Designing a Minibinder Against XoxI

The target is XoxI, a protein from the Nocardiaceae, and the sequence used here may represent just one of its domains.

Target sequence: MSVKMTINESKRYSVSAEQIWKLCGAPGEIENWLPAVEKSWMEGDVRYAELAGGAGQARERVTEHDDAGHYYVYDYLDGPLVLKSFSSRFAVVPTADGGSEILWTAEFAADDESEGTELAGAVTGMYQGGLENIADVLGSVQS

The starting design is an 81-residue minibinder: SKKKKEIRKLFRKFMREVKKEMYKMNFVIVALLNKAKKNGGDEEVVEEVREIIIEQLRDFGKFVREKFREFRREVQEVLNQ

Folding the sequences together gives this model.
């Protein structure tokens, strides 16, 4: 029986949404801040990502990319994880204190709840690692 | 004390770096287990995956030891002030 999994990760930063977007807003440059990705590039609207540890290559189609709105949306085409009907949104919003918040959400289908929970855990951890690493990359930028 | 507070900051830095590496390793291990599943549990593929997972665990151990040595050096510098 197929199950739907959702992922909702977020993190606040002391730097502006524009500063976050400079680092994160080009989907093909995700290697600059996501530890699980060793190399990334775009071929048309498809992001290629060489994953760490010899885990293989992932391909994702960017379906929306809005630089003014600071978000992009992408679908998983294929890769080492079996992620069915996977869609994800990466967005940056300003916060009232002049900082920002990244909202990184995803959903996908799995064959059963046990497999879905394991896959969702791996993706969640990858997102959490990336969000934490962004703080390290930009942590002292504003002093 | 000031030194105690600084050492705690160094420990938190160490722990944060380890956590990031652990998240990466876990992602890789799950991807490798998915590879074995895609191949229907073929004995040769399962053995290959097992060997790579062991290597990932060894590499993680090496990373942690190296980061702990860095932490210890930083602590010694604080204590020598």
């Amino acid at each position: 029986m197929s199950v739907k999994m959702t992922i909702n990760e977020s993190k606040r930063y002391s730097v502006s949404a524009e500063q976050i977007w400079k680092l994160c807003g080009a989907p093909g440059e995700i290697e600059n801040w996501l530890p699980a990705v060793e190399k990334s590039w775009m071929e048309g609207d498809v992001r290629y990502a060489e994953l760490a540890g010899g885990a293989g290559q992932a391909r994702e189609r960017v379906t929306e990319h809005d630089d003014a709105g600071h978000y992009y949306v992408y679908d998983y085409l294929d890769g080492p994880l079996v992620l069915k009907s996977f869609s994800s949104r990466f967005a940056v919003v300003p916060t009232a204190d002049g900082g920002s918040e990244i909202l990184w959400t995803a959903e996908f289908a799995a064959d059963d709840e046990s497999e879905g929970t394991e896959l969702a855990g791996a993706v969640t951890g990858m997102y959490q690692g990336g969000l934490e690493n962004i703080a390290d990359v930009l942590g002292s930028v504003q002093s | 004390s000031k030194k105690k507070k600084e050492i705690r900051k160094l420990f938190r830095k160490f722990m944060r770096e380890v956590k990031k590496e652990m998240y990466k390793m876990n992602f890789v291990i799950v991807a490798l287990l998915n590879k074995a599943k895609k191949n229907g549990g073929d004995e040769e593929v399962v053995e290959e995956v097992r060997e790579i997972i062991i290597e990932q665990l060894r590499d993680f151990g090496k990373f942690v030891r190296e980061k702990f040595r860095e932490f210890r050096r930083e602590v010694q510098e604080v204590l020598n002030q």

The site combines a helical stretch of the target, from E115 to D136, with residues around P35, L51 to G56 and G79 to V82, mostly in loops. The binder meets it mainly through its first helix. All structures and effects below are computed predictions, not measurements. Each round mutates the running best, which is the starting design until a better one replaces it.

Round 1 makes the binder mutations K20->H, Y23->V and K38->V, and together they sharply lower predicted affinity. In the starting design, K20 forms a salt bridge with the target's D136, Y23 hydrogen-bonds to its Q128, and K38 to the backbone of its G79. The variant cannot be placed reliably on the target, so its own contacts offer no explanation.

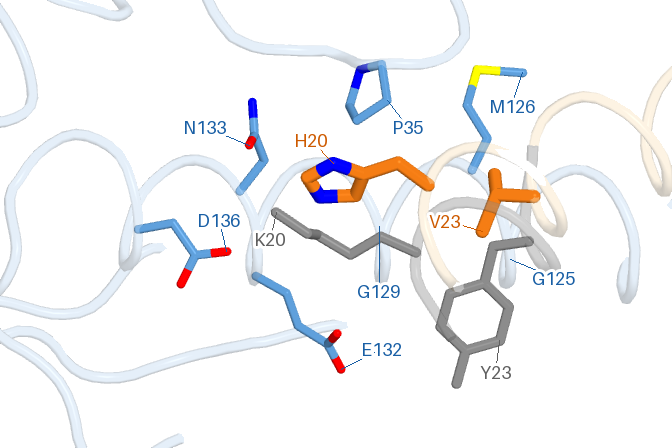
K20->H and Y23->V near the target's G125, E132, N133 and D136, with old side chains gray, new ones orange and target residues blue. These views use one predicted model apiece and draw its polar contacts as dashes; the text counts only contacts that most of the models share.

With V28->I and N34->G in round 2, the binder is predicted to bind far more tightly. I28 keeps valine's contacts with the target's A52 and A55, while G34 gives up a hydrogen bond to the target's V82 backbone. Nearby, binder L32 now reaches the target's A55, and binder K35 bonds to the backbone of its G54. The helix may sit better against these small residues, though neither mutation can be credited alone. This becomes the running best.

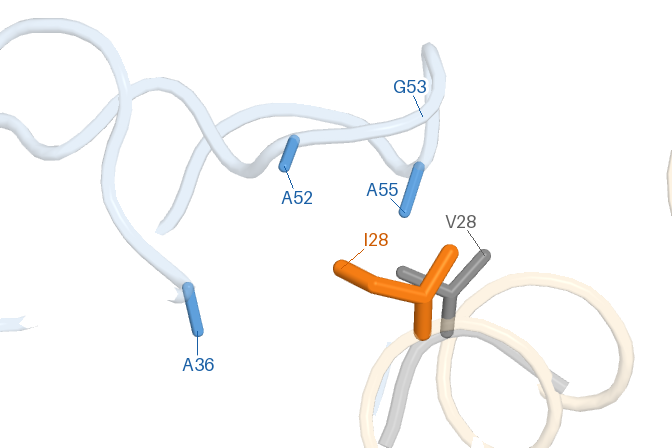
V28->I beside the target's A36, A52, G53 and A55.

In round 3, modelling Y23->M, F27->Y, A31->R and L33->T suggests much poorer binding. Binder F27 had filled a hydrophobic patch formed by the target's A36, L51, L81, A122 and M126, and binder A31 rested against the target's P80. A long, charged arginine may be hard to accommodate there, but no dependable complex emerges to check this.

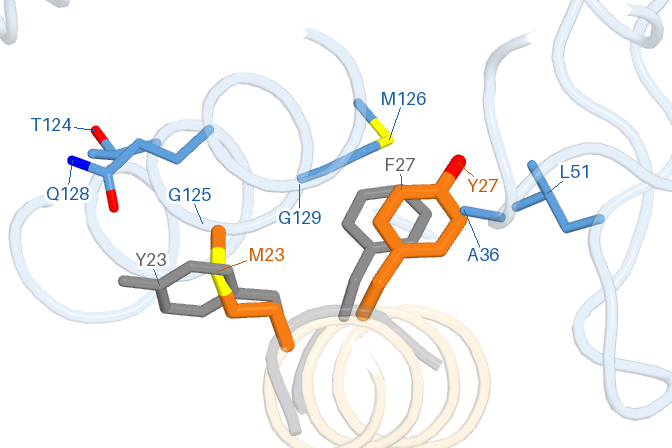
F27->Y and Y23->M laid onto the earlier design's pose, near the target's A36, L51, M126 and Q128.

Round 4 combines R16->D, K20->E, K37->Y and I52->V, a strongly affinity-reducing change in the model. Binder R16, K20 and K37 lose their salt bridges to the target's E132, D136 and E115, and E20 puts a negative charge near D136. Replacing attraction with repulsion along this acidic surface is a likely cause. Binder position 52, in the second helix, only grazes the target either way.

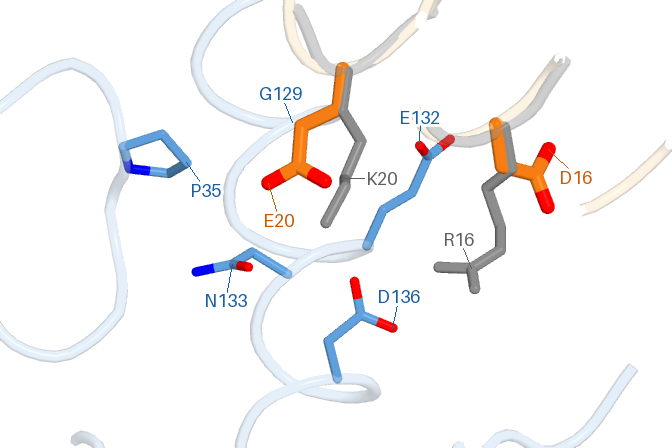
K20->E and R16->D near the target's E132, N133 and D136.

Round 5 introduces K24->L, A31->V, L32->V and K38->N, and predicted affinity falls steeply. Binder V31 touches more of the target, adding A55 and L81, but the shorter V32 loses A55 and N38 loses the bond to the target's G79. Binder K37 also parts from its salt bridge. Extra contact at one position need not mean a better fit overall.

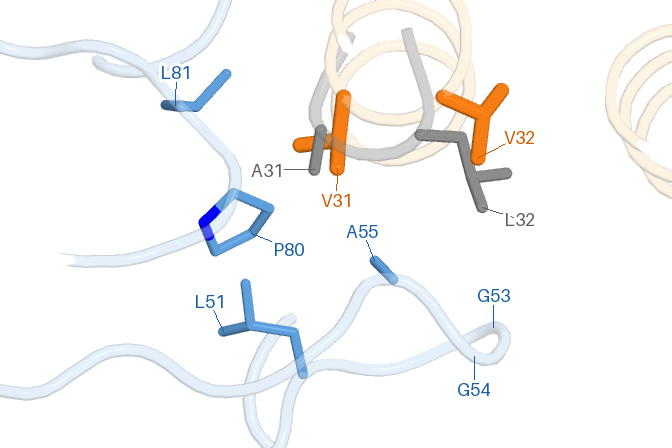
A31->V and L32->V near the target's A55, P80 and L81.

Once R16->N and K38->F are made in round 6, the binder is expected to bind much more loosely. Neutral N16 cannot keep arginine's salt bridges to the target's E132 and D136, and the F38 side chain has no donor for its G79 backbone. Polar links at both ends of the interface disappear, including those of binder K35 and K37.

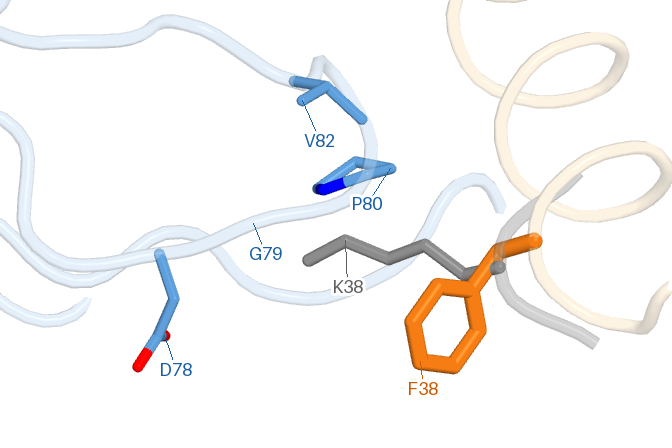
K38->F beside the target's G79, P80 and V82.

Modelling R16->N, K20->N, K24->S and L32->M in round 7 points to far poorer binding. The shorter, neutral binder residues at 16, 20 and 24 give up the salt bridges to the target's acidic helix and the contact with its P35, while M32 leaves its A55. Binder K19 finds the target's E132, apparently too little to compensate.

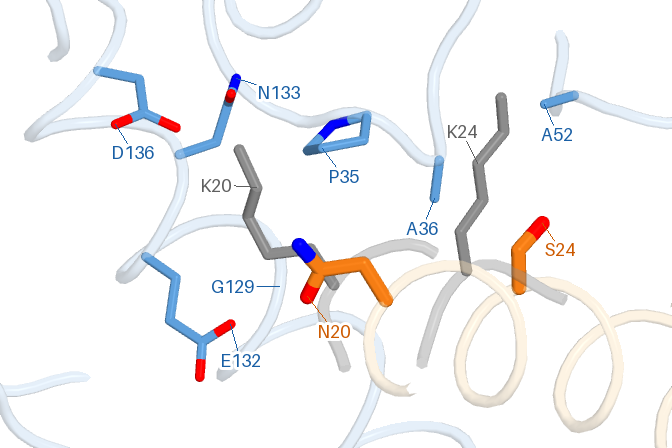
K20->N and K24->S near the target's P35, E132, N133 and D136.

The round 8 variant, F27->E, A31->L and L32->P, is predicted to be strongly affinity-reducing. With no trustworthy pose, only general chemistry is available as a guide. Glutamate would bring charge into the hydrophobic patch that binder F27 occupies, and proline tends to break a helix.

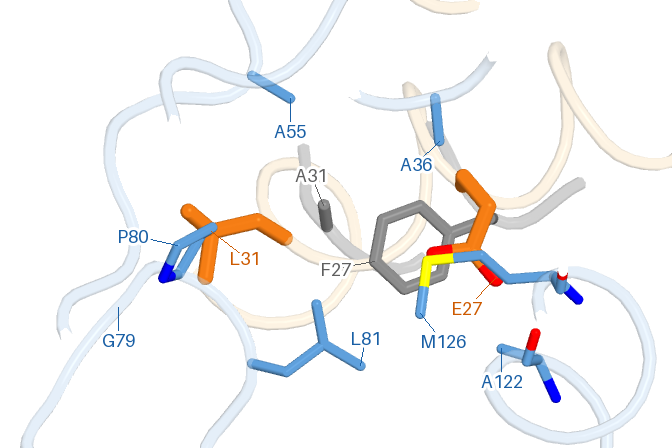
F27->E and A31->L laid onto the earlier design's pose, near the target's P80, L81, A122 and M126.

Round 9 tries K20->M, Y23->N and K67->E, which leave predicted affinity about unchanged. Binder M20 loses lysine's polar bonds but still lies along the target's E132 and N133. Binder N23 keeps contact with the target's G125 while losing Q128, and position 67 stays off the interface. Those polar bonds therefore seem dispensable, and a long side chain at 20 may matter more than its charge. The running best stays as it is.

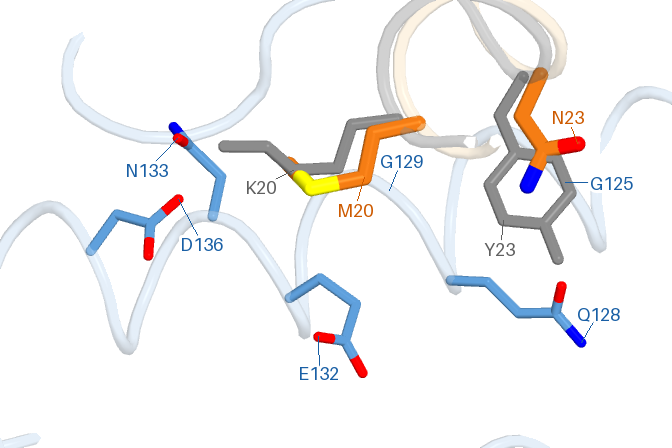
K20->M and Y23->N near the target's G125, Q128, E132 and N133.

With K24->L, L33->H and K38->W in round 10, the modelled binder holds the target more loosely. Binder L24 keeps the target's P35 and adds A36, while H33 loses only a marginal contact. The clearest loss is at 38, where tryptophan fails to replace lysine's bond to the target's G79.

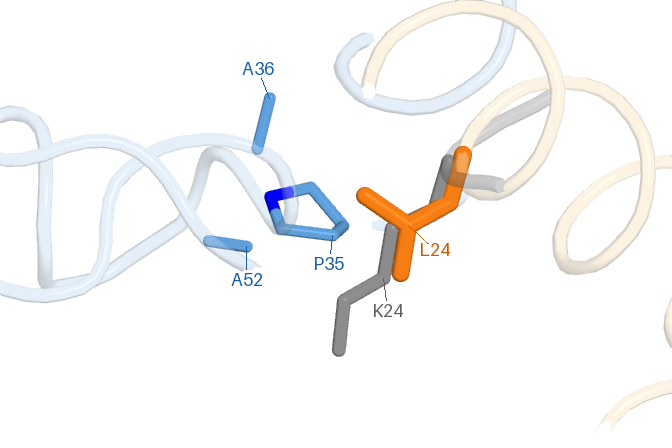
K24->L beside the target's P35, A36 and A52.

For round 11, modelling V30->I, A31->L, L32->F and K38->E suggests much poorer binding. Binder L31 gains the target's L81 as I30 loses it, and F32 stays on the target's A55. Binder E38 loses the G79 backbone bond, and K35 its bond to the target's G54. The bulkier residues may hold the helix away from these loops.

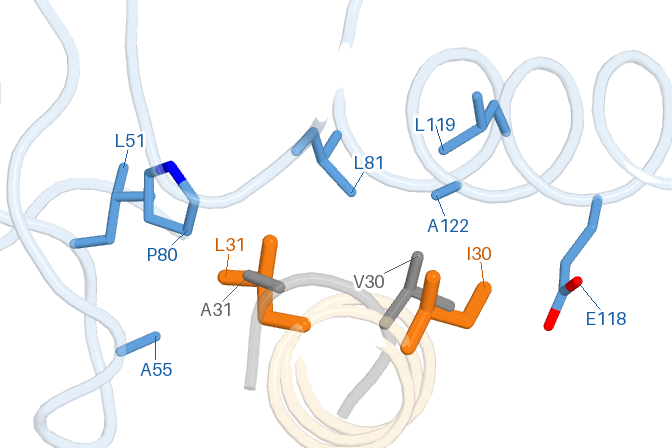
A31->L and V30->I near the target's P80, L81 and A122.

Round 12 pairs F27->Y with K37->M, an affinity-reducing change by prediction. Binder Y27 stays in the hydrophobic patch, trading the target's A36 for V123, while M37 loses the salt bridge to the target's E115. Either that loss or a hydroxyl in nonpolar surroundings could be responsible.

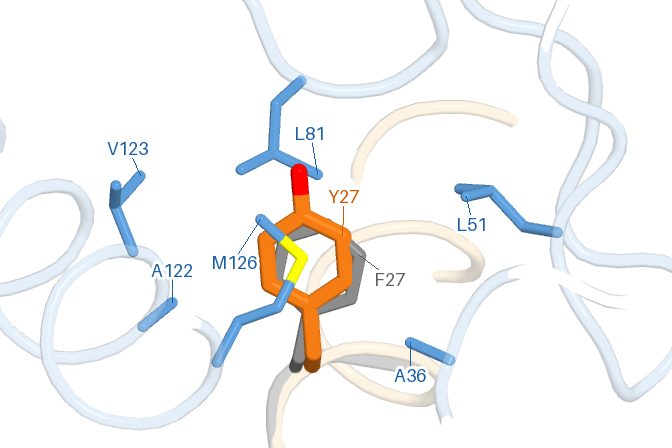
F27->Y among the target's A36, L51, L81, A122, V123 and M126.

Round 13 brings E17->H, K38->Q and I52->K, which raise predicted affinity. Binder Q38 hydrogen-bonds to the backbone of both G79 and P80 in the target and touches its V82. Glutamine, like lysine, combines reach with a hydrogen-bond donor, which may be what this loop needs. From the second helix, binder K52 bonds to the target's G54 backbone, and H17 removes a negative charge near the target's D136. All three carry forward in the new running best.

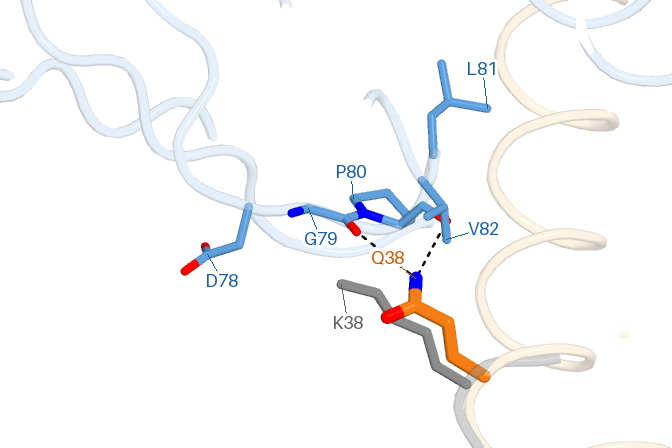
K38->Q beside the target's G79, P80 and V82.

After Y23->I, I28->A, K35->Y and K52->M in round 14, the binder is expected to bind far more loosely. Binder A28 no longer reaches the target's A36 and A52, I23 loses its Q128, and both lysine bonds to its G54 vanish. The binder shifts position, plausibly because so little now holds it against that loop.

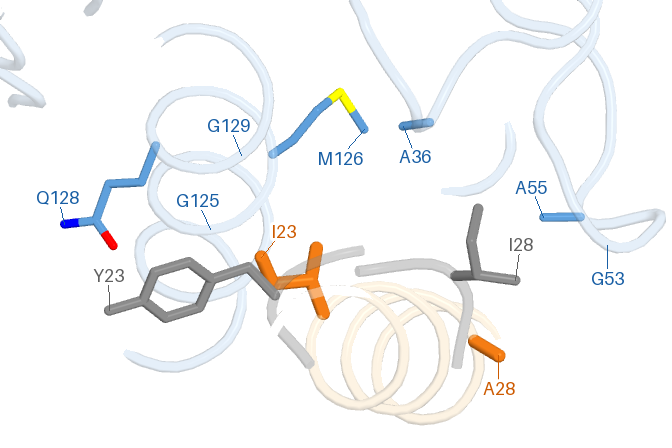
Y23->I and I28->A near the target's A36, A55, G125 and Q128.

Modelling E43->R and F63->A in round 15 suggests essentially unchanged binding. Both lie in the binder's second helix and make no lasting contact with the target before or after, which fits the result. Neither is kept.

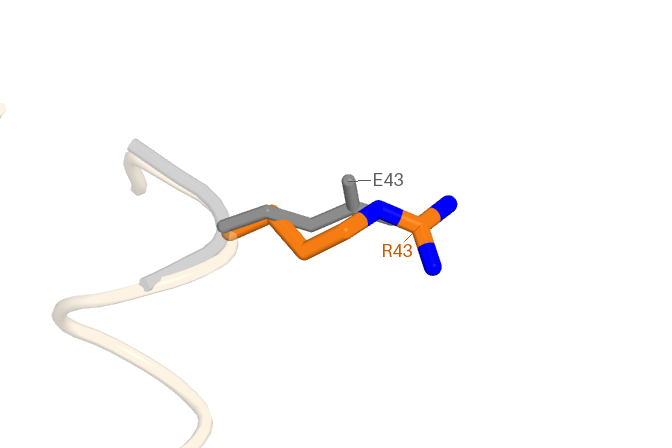
E43->R, with no target residue close enough to be drawn.

Round 16 combines K20->M, Y23->D, K35->L and R65->K, a predicted affinity-enhancing change. Binder L35 exchanges a backbone hydrogen bond for nonpolar contact with the target's A55 and P80. Binder M20 and D23 shed polar bonds, but R16 regains the target's E132 and K19 bonds to its Q128, while position 65 stays off the interface. Similar mutations at 20 and 23 were neutral as a set in round 9, so L35 is a plausible, though unisolated, source of the gain. This becomes the running best.

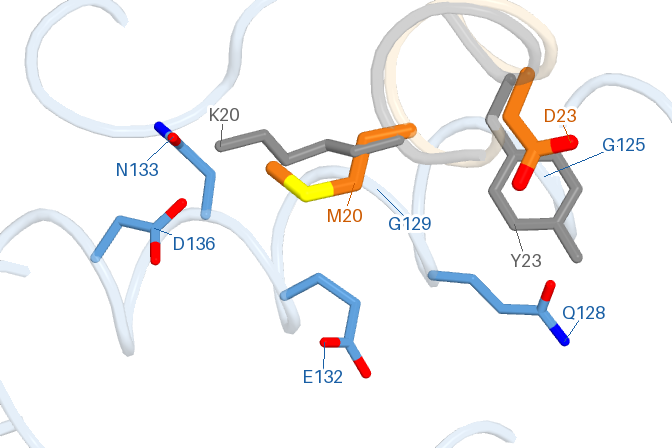
K20->M and Y23->D near the target's G125, Q128, E132 and N133.

Round 17 makes K24->R, F27->M, L32->Y and Q56->M, and predicted affinity drops sharply. Binder R24 adds the target's A52 and Y32 bonds to the backbone of its G53 and G54, but binder K52 loses its own bond there. Binder M27 lets go of the target's L81, A122 and M126, suggesting that a flexible chain fills the patch less well than a ring.

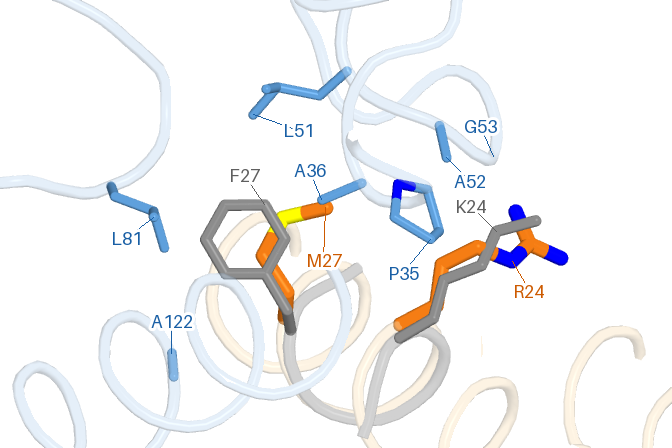
F27->M and K24->R near the target's P35, A36, L51, L81 and A122.

With K19->E and K37->L in round 18, the binder is predicted to bind more loosely. Binder E19 loses the hydrogen bond to the target's Q128, and L37 the salt bridge to its E115. Both mutations remove positive charge facing an acidic helix, a likely reason for the decline.

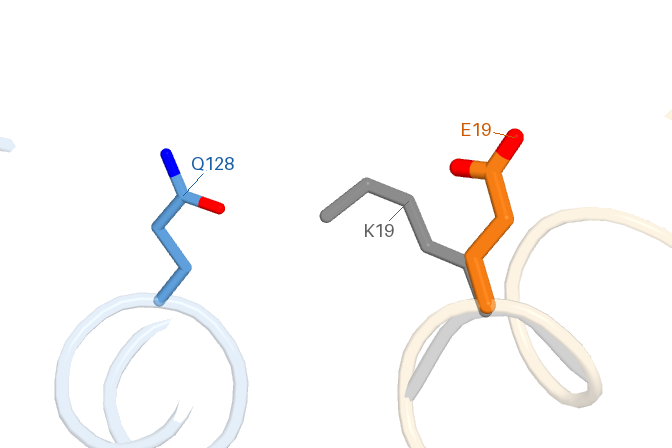
K19->E near the target's Q128.

The best design overall comes from round 16 and includes the mutations of rounds 2 and 13. It has a confidently modelled interface and is predicted to bind far better than the starting design.

Final sequence: SKKKKEIRKLFRKFMRHVKMEMDKMNFIIVALLGLAKQNGGDEEVVEEVREKIIEQLRDFGKFVKEKFREFRREVQEVLNQ

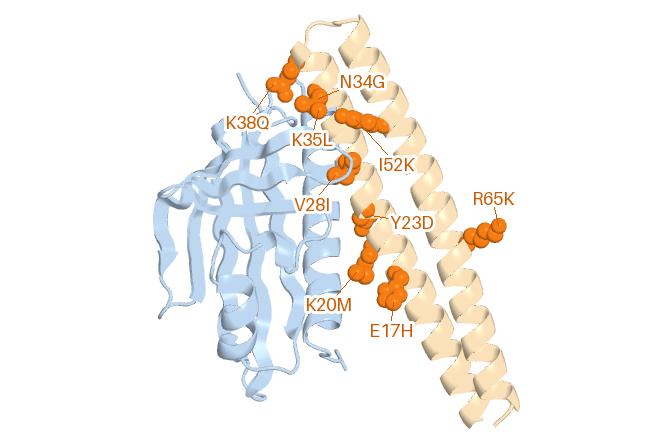
The final complex, with the target pale blue, the binder pale orange and side chains that differ from the start as orange spheres.

Because mutations came in groups, the preferences at single positions remain inferences. The predictions favor a binder with phenylalanine at 27, filling the target's hydrophobic patch around L51, L81 and M126. Around it they favor aliphatic residues, I28, V30, L32 and L35, with small A31 and G34 beside the target's P80. At the edges they favor R16 and K37 opposite the target's acidic residues, K19 near its Q128, and long hydrogen-bond donors, Q38 and K52, for the exposed backbone of its loops. Binder position 20 accepts methionine as well as lysine, and 23 accepts a small polar residue. The predictions argue against replacing F27, enlarging A31, introducing proline into the binding helix, removing the charges at 16 and 37, or putting a short, aromatic or acidic side chain at 38.